# Mutating a minibinder against 3-dehydroquinate dehydratase

The target is 3-dehydroquinate dehydratase from a Marinimicrobia bacterium.

Target sequence: MKILVLQGPNINLIGVQSAKVGERVTLDKINKGLRSHVHSINLAIQLRFLQTHKAEKAVSFIQRNRKKVQGIIFAPVSWGRYEYSILDALQLSNLPSVQVLLNENYGSLNESDSIYTSVCNATVTGHPFEAFNNAFDTLLKHIS

Starting minibinder sequence: HNESSKERLMRRVRDLIIEEYRLASPARIDRLIAKAERLIERMSEDEVEEAGGSLDNIIERIQ

The two are predicted to dock like this:
């Protein structure tokens, strides 16, 4: 089983946001935590990550992998306000999908304001260390 | 002993390759490590700094 993890603009600098609230959150810690969580459930599950600010790279990542993977965890960040090319790529992929929205310390995008909410099978909101783990658990319910 | 920024990045990426490809053959792991070494050696200082914030992007590039 392979799962895509697509992460949008500026989340690679989440450490700047975390310092403002007295935390030590980094993208590497988020990904390591998600990897550890997934491996505790099934060691054979593979995660394939891409973080980018370039919408064309995100579209290509979905297109190239859509027939090789079983689902996608998608943290759109600012793309949730404007990036319809990724919306179309997700719809055309037919992949089971869970959107991750970050809590108010790390994001400002509400579920109702994201263009991806109606396309994804579910939306998970929370702290970065928990939200991605919860998104994986939710995604598993939609794969079978 | 001072570890350069490229050496630190390569060490972090090697650990990640071993974890991600834990079920792969030793030969495939060695090839991915060699690809990562070549990629990182060619990086500018700015590219090394950026990659340090998104290590998994290196995994995507060497696959």
């Amino acid at each position: 089983m392979k799962i895509l993890v697509l992460q949008g603009p500026n989340i690679n600098l989440i450490g700047v946001q975390s310092a403002k609230v007295g935390e030590r959150v980094t993208l590497d810690k988020i990904n390591k935590g998600l990897r550890s969580h997934v491996h505790s459930i099934n060691l054979a599950i593979q995660l394939r990550f891409l973080q980018t600010h370039k919408a064309e790279k995100a579209v290509s990542f979905i297109q190239r992998n859509r027939k090789k993977v079983q689902g996608i965890i998608f943290a759109p960040v600012s793309w949730g306000r404007y990036e319809y090319s990724i919306l179309d790529a997700l719809q055309l992929s037919n992949l089971p999908s869970v959107q991750v929205l970050l809590n108010e310390n790390y994001g400002s995008l509400n579920e109702s304001d994201s263009i991806y909410t109606s396309v994804c099978n579910a939306t998970v909101t929370g702290h970065p260390f928990e939200a991605f783990n919860n998104a994986f658990d939710t995604l598993l319910k939609h794969i079978s | 002993h001072n570890e350069s920024s490229k050496e630190r990045l390569m060490r972090r990426v090697r650990d990640l390759i071993i974890e991600e490809y834990r079920l792969a053959s030793p030969a495939r792991i060695d090839r991915l490590i060699a690809k990562a070494e070549r990629l990182i050696e060619r990086m500018s200082e700015d590219e090394v700094e950026e990659a340090g914030g998104s290590l998994d992007n290196i995994i995507e590039r060497i696959q």

All structures and binding changes described here are computed predictions for each variant, not measurements.

## E19L/L23E/E60D

In the starting binder, E19 grazes target R35 and H39, L23 rests on target A44, and E60 forms salt bridges with target R48 and R64 while lying against F61. The triple mutant shows diminished predicted binding, so the starting design remains the parent sequence. The model cannot place it reliably. Lost hydrophobic contact at 23 or shorter reach at 60 could contribute, but the mutations cannot be separated.

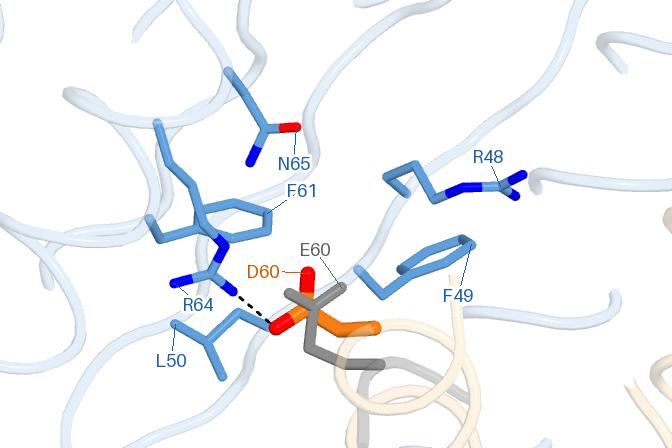
E60D near target R48, F61 and R64, with the old side chain in gray, the new one in orange and target residues in blue. Dashes in these pictures mark polar contacts in a single prediction; some don't hold up in repeat predictions, and the text doesn't count them.

## G53L

Binder G53, in helix 3, only brushes target N12, L27 and D28. Predicted binding after G53L is much stronger, and this becomes the parent sequence. The leucine settles against target L13, probably burying hydrophobic surface that glycine leaves uncovered.

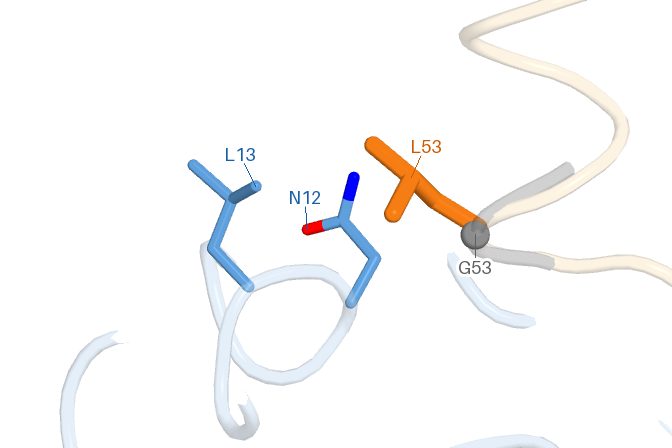
G53L beside target N12 and L13.

## L53V

Valine replaces the binder leucine that contacts target L13. This mutation yields a far looser binder in the model and is dropped. V53 misses L13 and only skims target N12 and L27, suggesting that the shorter, beta-branched side chain lacks reach. A new hydrogen bond from binder E20 to the target L47 backbone does not compensate.

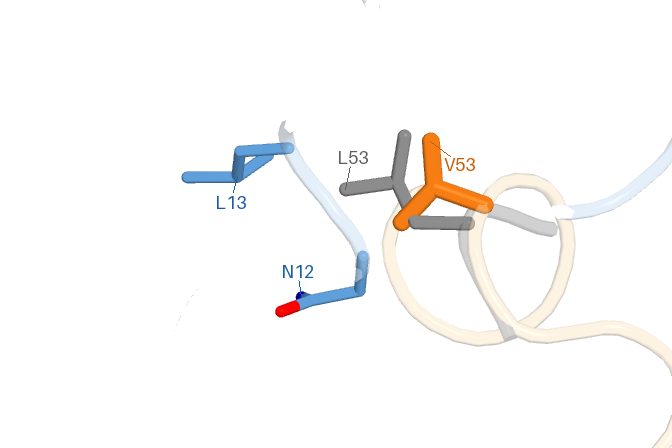
L53V beside target N12 and L13.

## E20M/L53G/L55V

In the parent sequence, E20 pairs with target R35, L53 contacts target L13, and L55 lightly touches target D28. After these mutations, the binder is expected to bind much more loosely, and none is kept.

M20 lies against R35 without a salt bridge, G53 loses L13, and V55 stays marginal. Binder E19 and R22 also lose contacts along the target's R35 to L43 stretch. Undoing G53L is a likely cause, though the other mutations may add to it.

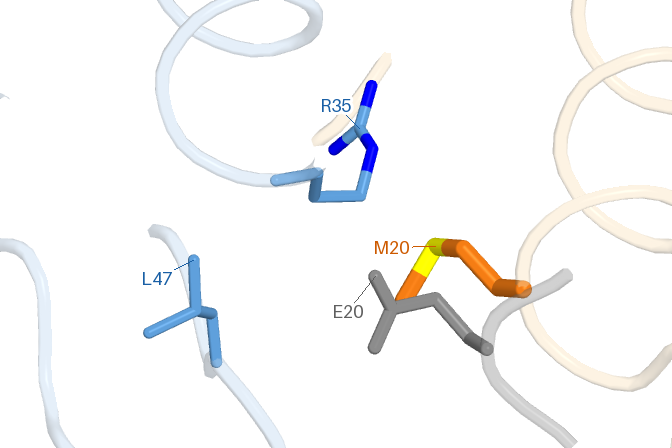
E20M with target R35 and L47.

## D56V

Binder D56, in helix 4, hydrogen-bonds to target N31, forms a salt bridge with R35 and lies against N31 and F49. For D56V, predicted binding deteriorates sharply, and the aspartate stays. No dependable pose emerges, but valine can supply neither polar interaction, which plausibly explains the loss.

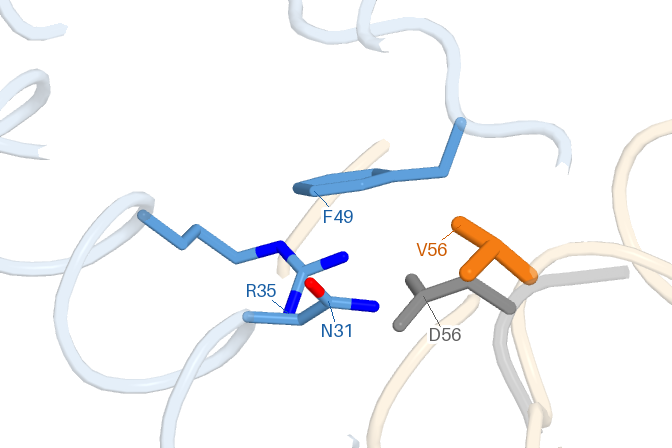
D56V laid onto the earlier design's pose, with target N31, R35 and F49.

## E19D/L53Y/L55P

Binder E19 now lies against target R35 and H39 and hydrogen-bonds to the histidine. L53 covers target L13, and L55 grazes target D28. In this mutant, predicted binding is roughly preserved, and the parent sequence is unchanged.

D19 keeps R35 but loses H39, Y53 spans target N12 and L13, and P55 sits against D28. Binder E20 gains contact with target L47, including a backbone hydrogen bond. Gains and losses may cancel, but position 53 appears to have room for an aromatic ring, at least in this combination.

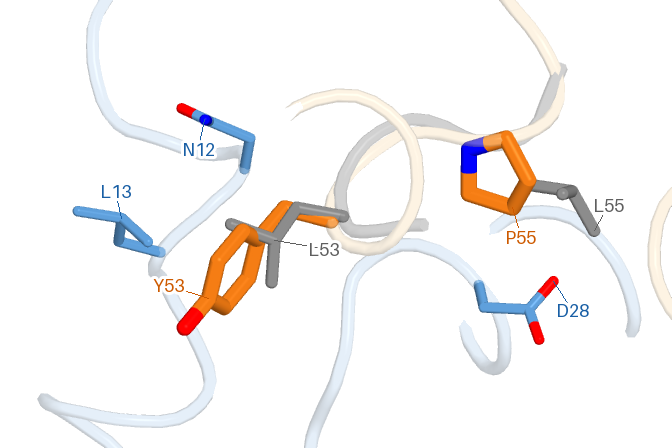
L53Y and L55P with target N12, L13 and D28.

## L55P

Here proline alone replaces binder L55, which has only glancing contact with target D28. Predicted binding is much weaker, no reliable pose is found, and the mutation is set aside. Losing so faint a contact hardly explains this. Since the preceding variant tolerates the same proline, its effect seems to depend on the surrounding sequence.

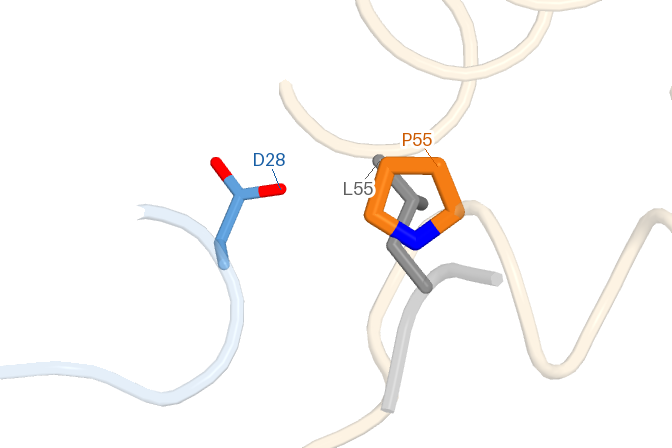
L55P beside target D28.

## Q63I

The binder's C-terminal Q63 lies along target R48 and hydrogen-bonds to it. Q63I yields a binder predicted to be about equivalent to the parent sequence, and it is not adopted here. Isoleucine keeps the packing without the hydrogen bond, so that bond seems dispensable when a nonpolar side chain takes its place.

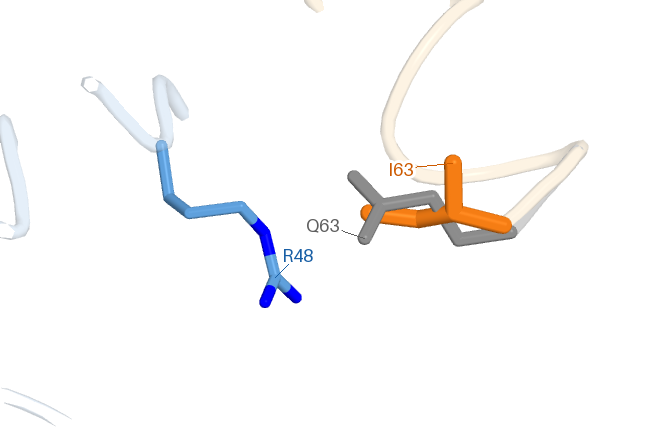
Q63I beside target R48.

## N57T

Binder N57, in helix 4, rests on target Q51 and hydrogen-bonds to its backbone. After N57T, the binder is predicted to bind far more loosely, so asparagine stays. The pose is uncertain. Threonine is also polar, but its shorter, branched side chain probably cannot meet the target strand as the amide does.

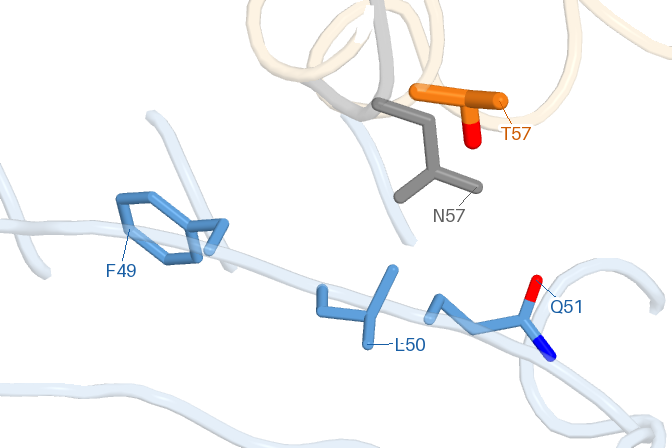
N57T near target F49, L50 and Q51.

## L16S/D56E/N57W

Binder L16 brushes target R35, D56 engages target N31, R35 and F49, and N57 bonds to the target Q51 backbone. For this variant, computed binding deteriorates severely, with no convincing pose, and it is discarded. Although E56 keeps the charge, both helix 4 side chains grow, which may disrupt a closely fitted polar patch. L16S could also contribute.

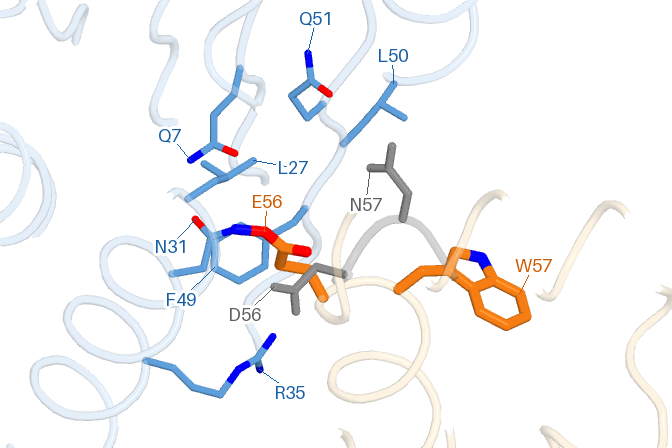
D56E and N57W with target residues including N31, R35, F49 and Q51.

## E20F/S54W/Q63Y

Aromatic residues replace three polar ones: binder E20, paired with target R35, and S54 and Q63, hydrogen-bonded to target Q51 and R48 respectively. The mutant's predicted binding is greatly diminished, and the parent sequence stands. Without a trustworthy pose, I cannot distinguish lost polar contacts from crowding by the rings.

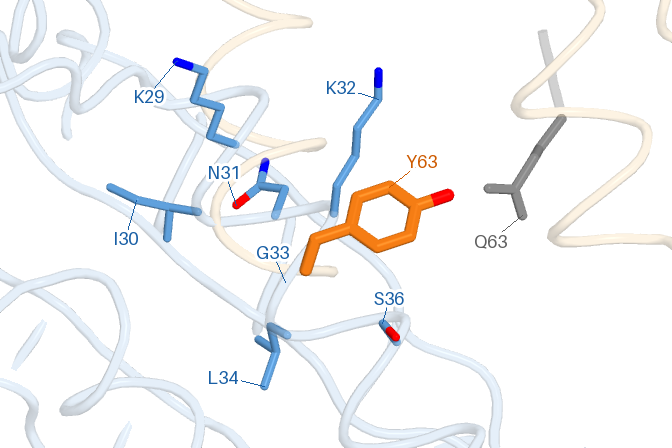
Q63Y laid onto the earlier design's pose, with target residues including N31, K32 and S36.

## L53A

This mutation trims the binder side chain on target L13 to a methyl group. Predicted binding after L53A is weaker, and leucine is retained. Like glycine and valine, alanine misses L13 and only skims target N12 and L27, again pointing to reach. The contacts do not explain why alanine costs less than valine, though its greater helix propensity might.

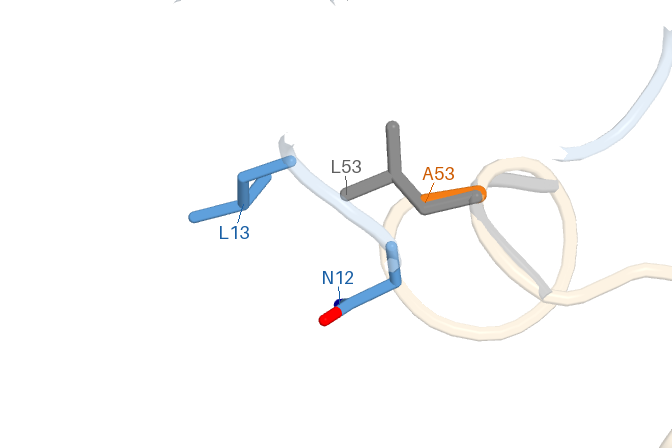
L53A beside target N12 and L13.

## R22L

Binder R22, in the loop after helix 1, lies across target H39 and L43 and hydrogen-bonds to H39 and to the backbone of L43 and I45. R22L yields a looser binder in the prediction and is not kept. Leucine merely grazes L43, although binder E20 gains packing against target R35. Arginine's length and hydrogen-bond donors probably suit the backbone carbonyls of this target loop.

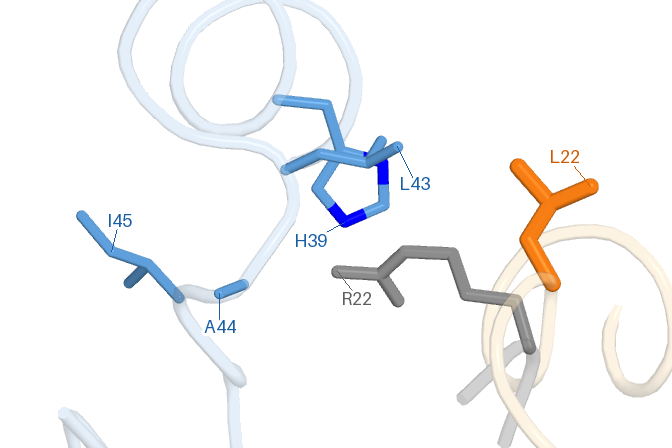
R22L with target H39, L43, A44 and I45.

## L55P/R61A/Q63I

Binder L55 skims target D28, binder R61 has no consistent target contact, and Q63 bonds to target R48. After these mutations, the binder is predicted to bind more tightly, and all three enter the parent sequence.

P55 remains marginal at D28, A61 makes no lasting contact, and I63 lies on R48. Binder E20 gains packing against target Q46 and L47 and a hydrogen bond to the L47 backbone, suggesting a subtly different seating. Individually, L55P is predicted to be harmful and Q63I neutral, while R61A is untested, so the credit belongs to the combination.

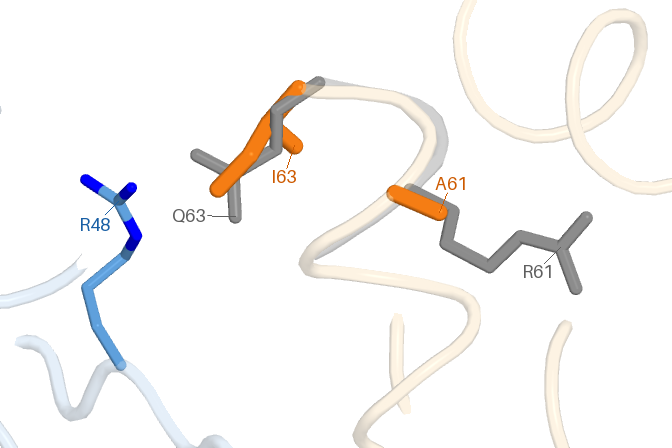
Q63I and R61A, with target R48.

## L16I

Binder L16, in helix 1, makes only faint contact with target R35. For L16I, predicted binding improves, and the mutation is carried forward.

I16 itself only brushes target D28 and R35. However, binder R12 now packs against D28 and binder D56 against target N31, although R12 also approaches the like-charged R35. The benefit is probably indirect, with the branched side chain adjusting how its neighbors sit.

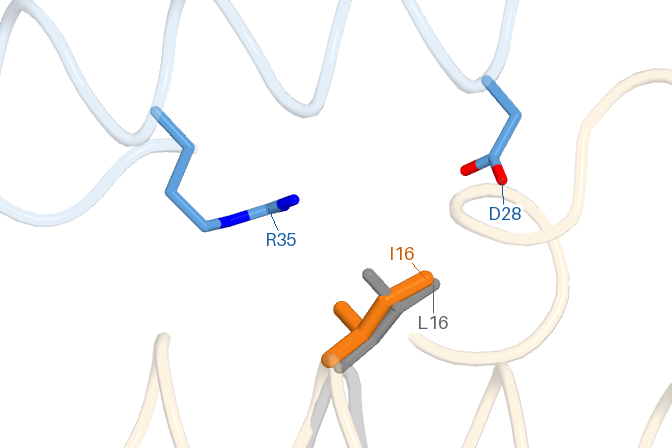
L16I near target D28 and R35.

## E19K/Y21M/L23S

Binder E19 contacts target R35 and hydrogen-bonds to H39, Y21 rests on target Q46, and L23 on target A44. This mutant has sharply diminished predicted binding and is dropped. No pose is well supported. Lysine might be repelled by R35, and the other mutations could reduce packing, but none is isolated.

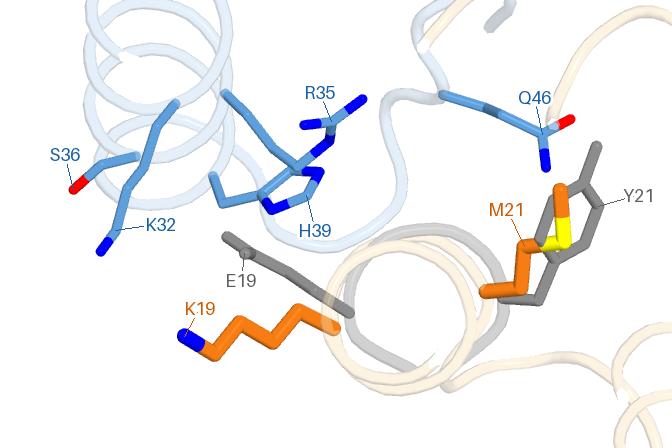
E19K and Y21M laid onto the earlier design's pose, with target residues including R35, H39 and Q46.

## S54F

In the current parent sequence, binder S54 sits in the loop before helix 4, just touching target N12, L27 and Q51. Predicted binding after S54F is far weaker, so serine stays.

The ring contacts target Q7, L27, N31, F49, L50 and Q51. Meanwhile, binder L53 loses target N12 and L13, and binder R12 no longer packs against target D28. The phenylalanine seems to act as a wedge, gaining its own contacts at the expense of more valuable ones.

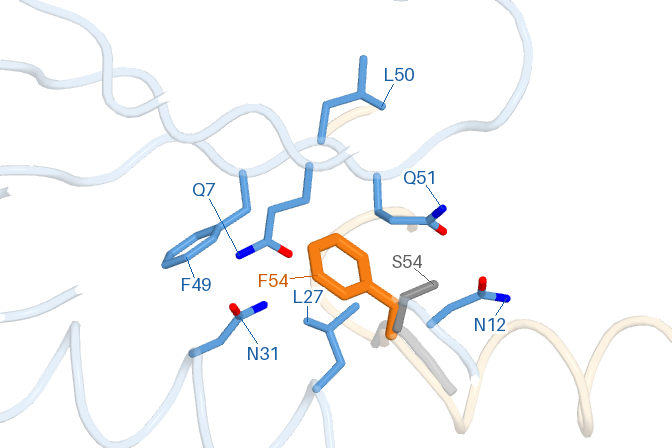
S54F among target residues including Q7, L27, N31, F49 and Q51.

## R12K/P55F/E60D

Binder R12 forms a salt bridge with target D28, P55 now rests against D28 too, and E60 bridges target R48 and R64 beside F61. Together, the mutations yield a much looser binder in the model and are not retained.

K12 has no stable target contact, F55 still lies on D28, and D60 keeps F61 and R64 but loses R48. Binder D56 also stops packing against target N31. Preserving charge apparently does not preserve these salt bridges, perhaps because reach matters, though the bulk of F55 may share responsibility.

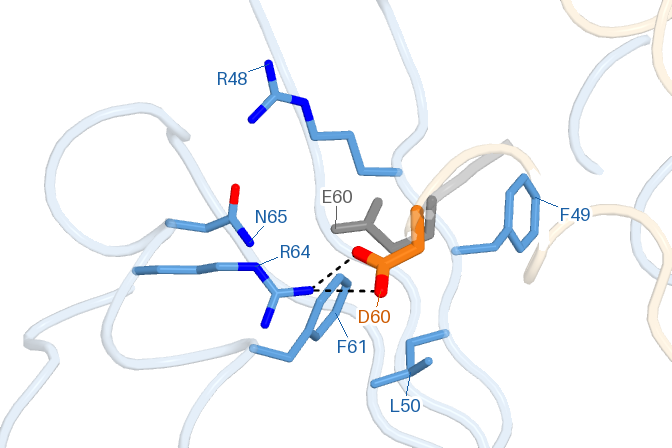
E60D with target residues including R48, F61 and R64.

## Y21K

Binder Y21, in helix 1, lies against target Q46. After Y21K, the binder is expected to bind far more loosely, and tyrosine is kept. The binder adopts a different pose, in which K21 has no persistent target contact. The ring may help hold the original arrangement, either through Q46 or by supporting the binder's own fold.

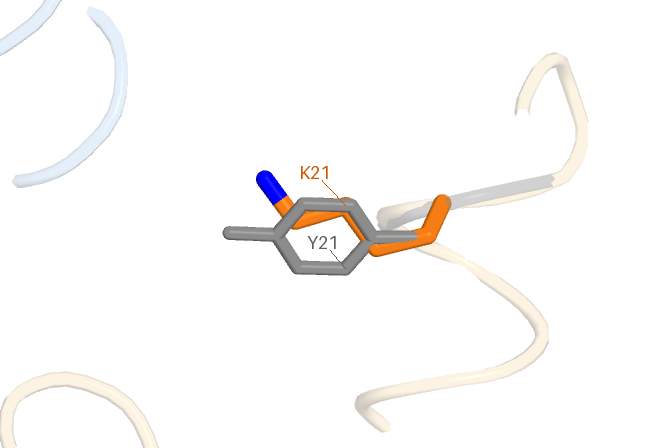
Y21K, with the old binder laid onto the new pose and no target residue close enough to be drawn.

## What the predictions favor

The best design carries L16I/G53L/L55P/R61A/Q63I. It has a confidently modelled interface and is predicted to bind much more strongly than the starting design.

Final sequence: HNESSKERLMRRVRDIIIEEYRLASPARIDRLIAKAERLIERMSEDEVEEAGLSPDNIIEAII

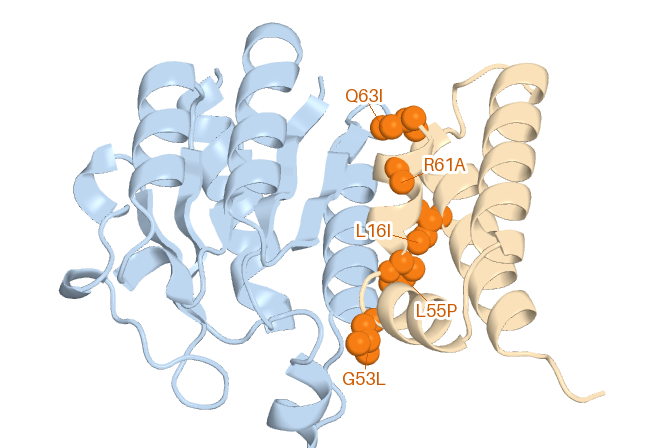
The whole final complex, with the target in pale blue, the binder in pale orange and side chains that differ from the start as orange spheres.

The predictions favor a side chain at binder position 53 long enough to reach target L13. Leucine gives the clearest gain, and tyrosine is tolerated in one combination. Helix 4 supplies a polar center, with D56 engaging target N31 and R35 and N57 meeting the target Q51 backbone. Toward the other side, binder R22 bonds to the target loop at L43, with Y21 on target Q46 and L23 on target A44.

The favored design also matches charges, with binder R12 against target D28, E19 and E20 near target R35, and E60 between target R48 and R64. These positions are only mutated in combinations, so their individual importance is less certain. Isoleucine is preferred over leucine at 16, position 63 accepts glutamine or isoleucine, and P55 is best kept together with A61 and I63.

The predictions argue against short side chains at 53, bulky rings at 54, lysine at 21, and giving up the hydrogen-bonding side chains at 22, 56 and 57. Extra contacts are no advantage when they displace the ones that seat the binder.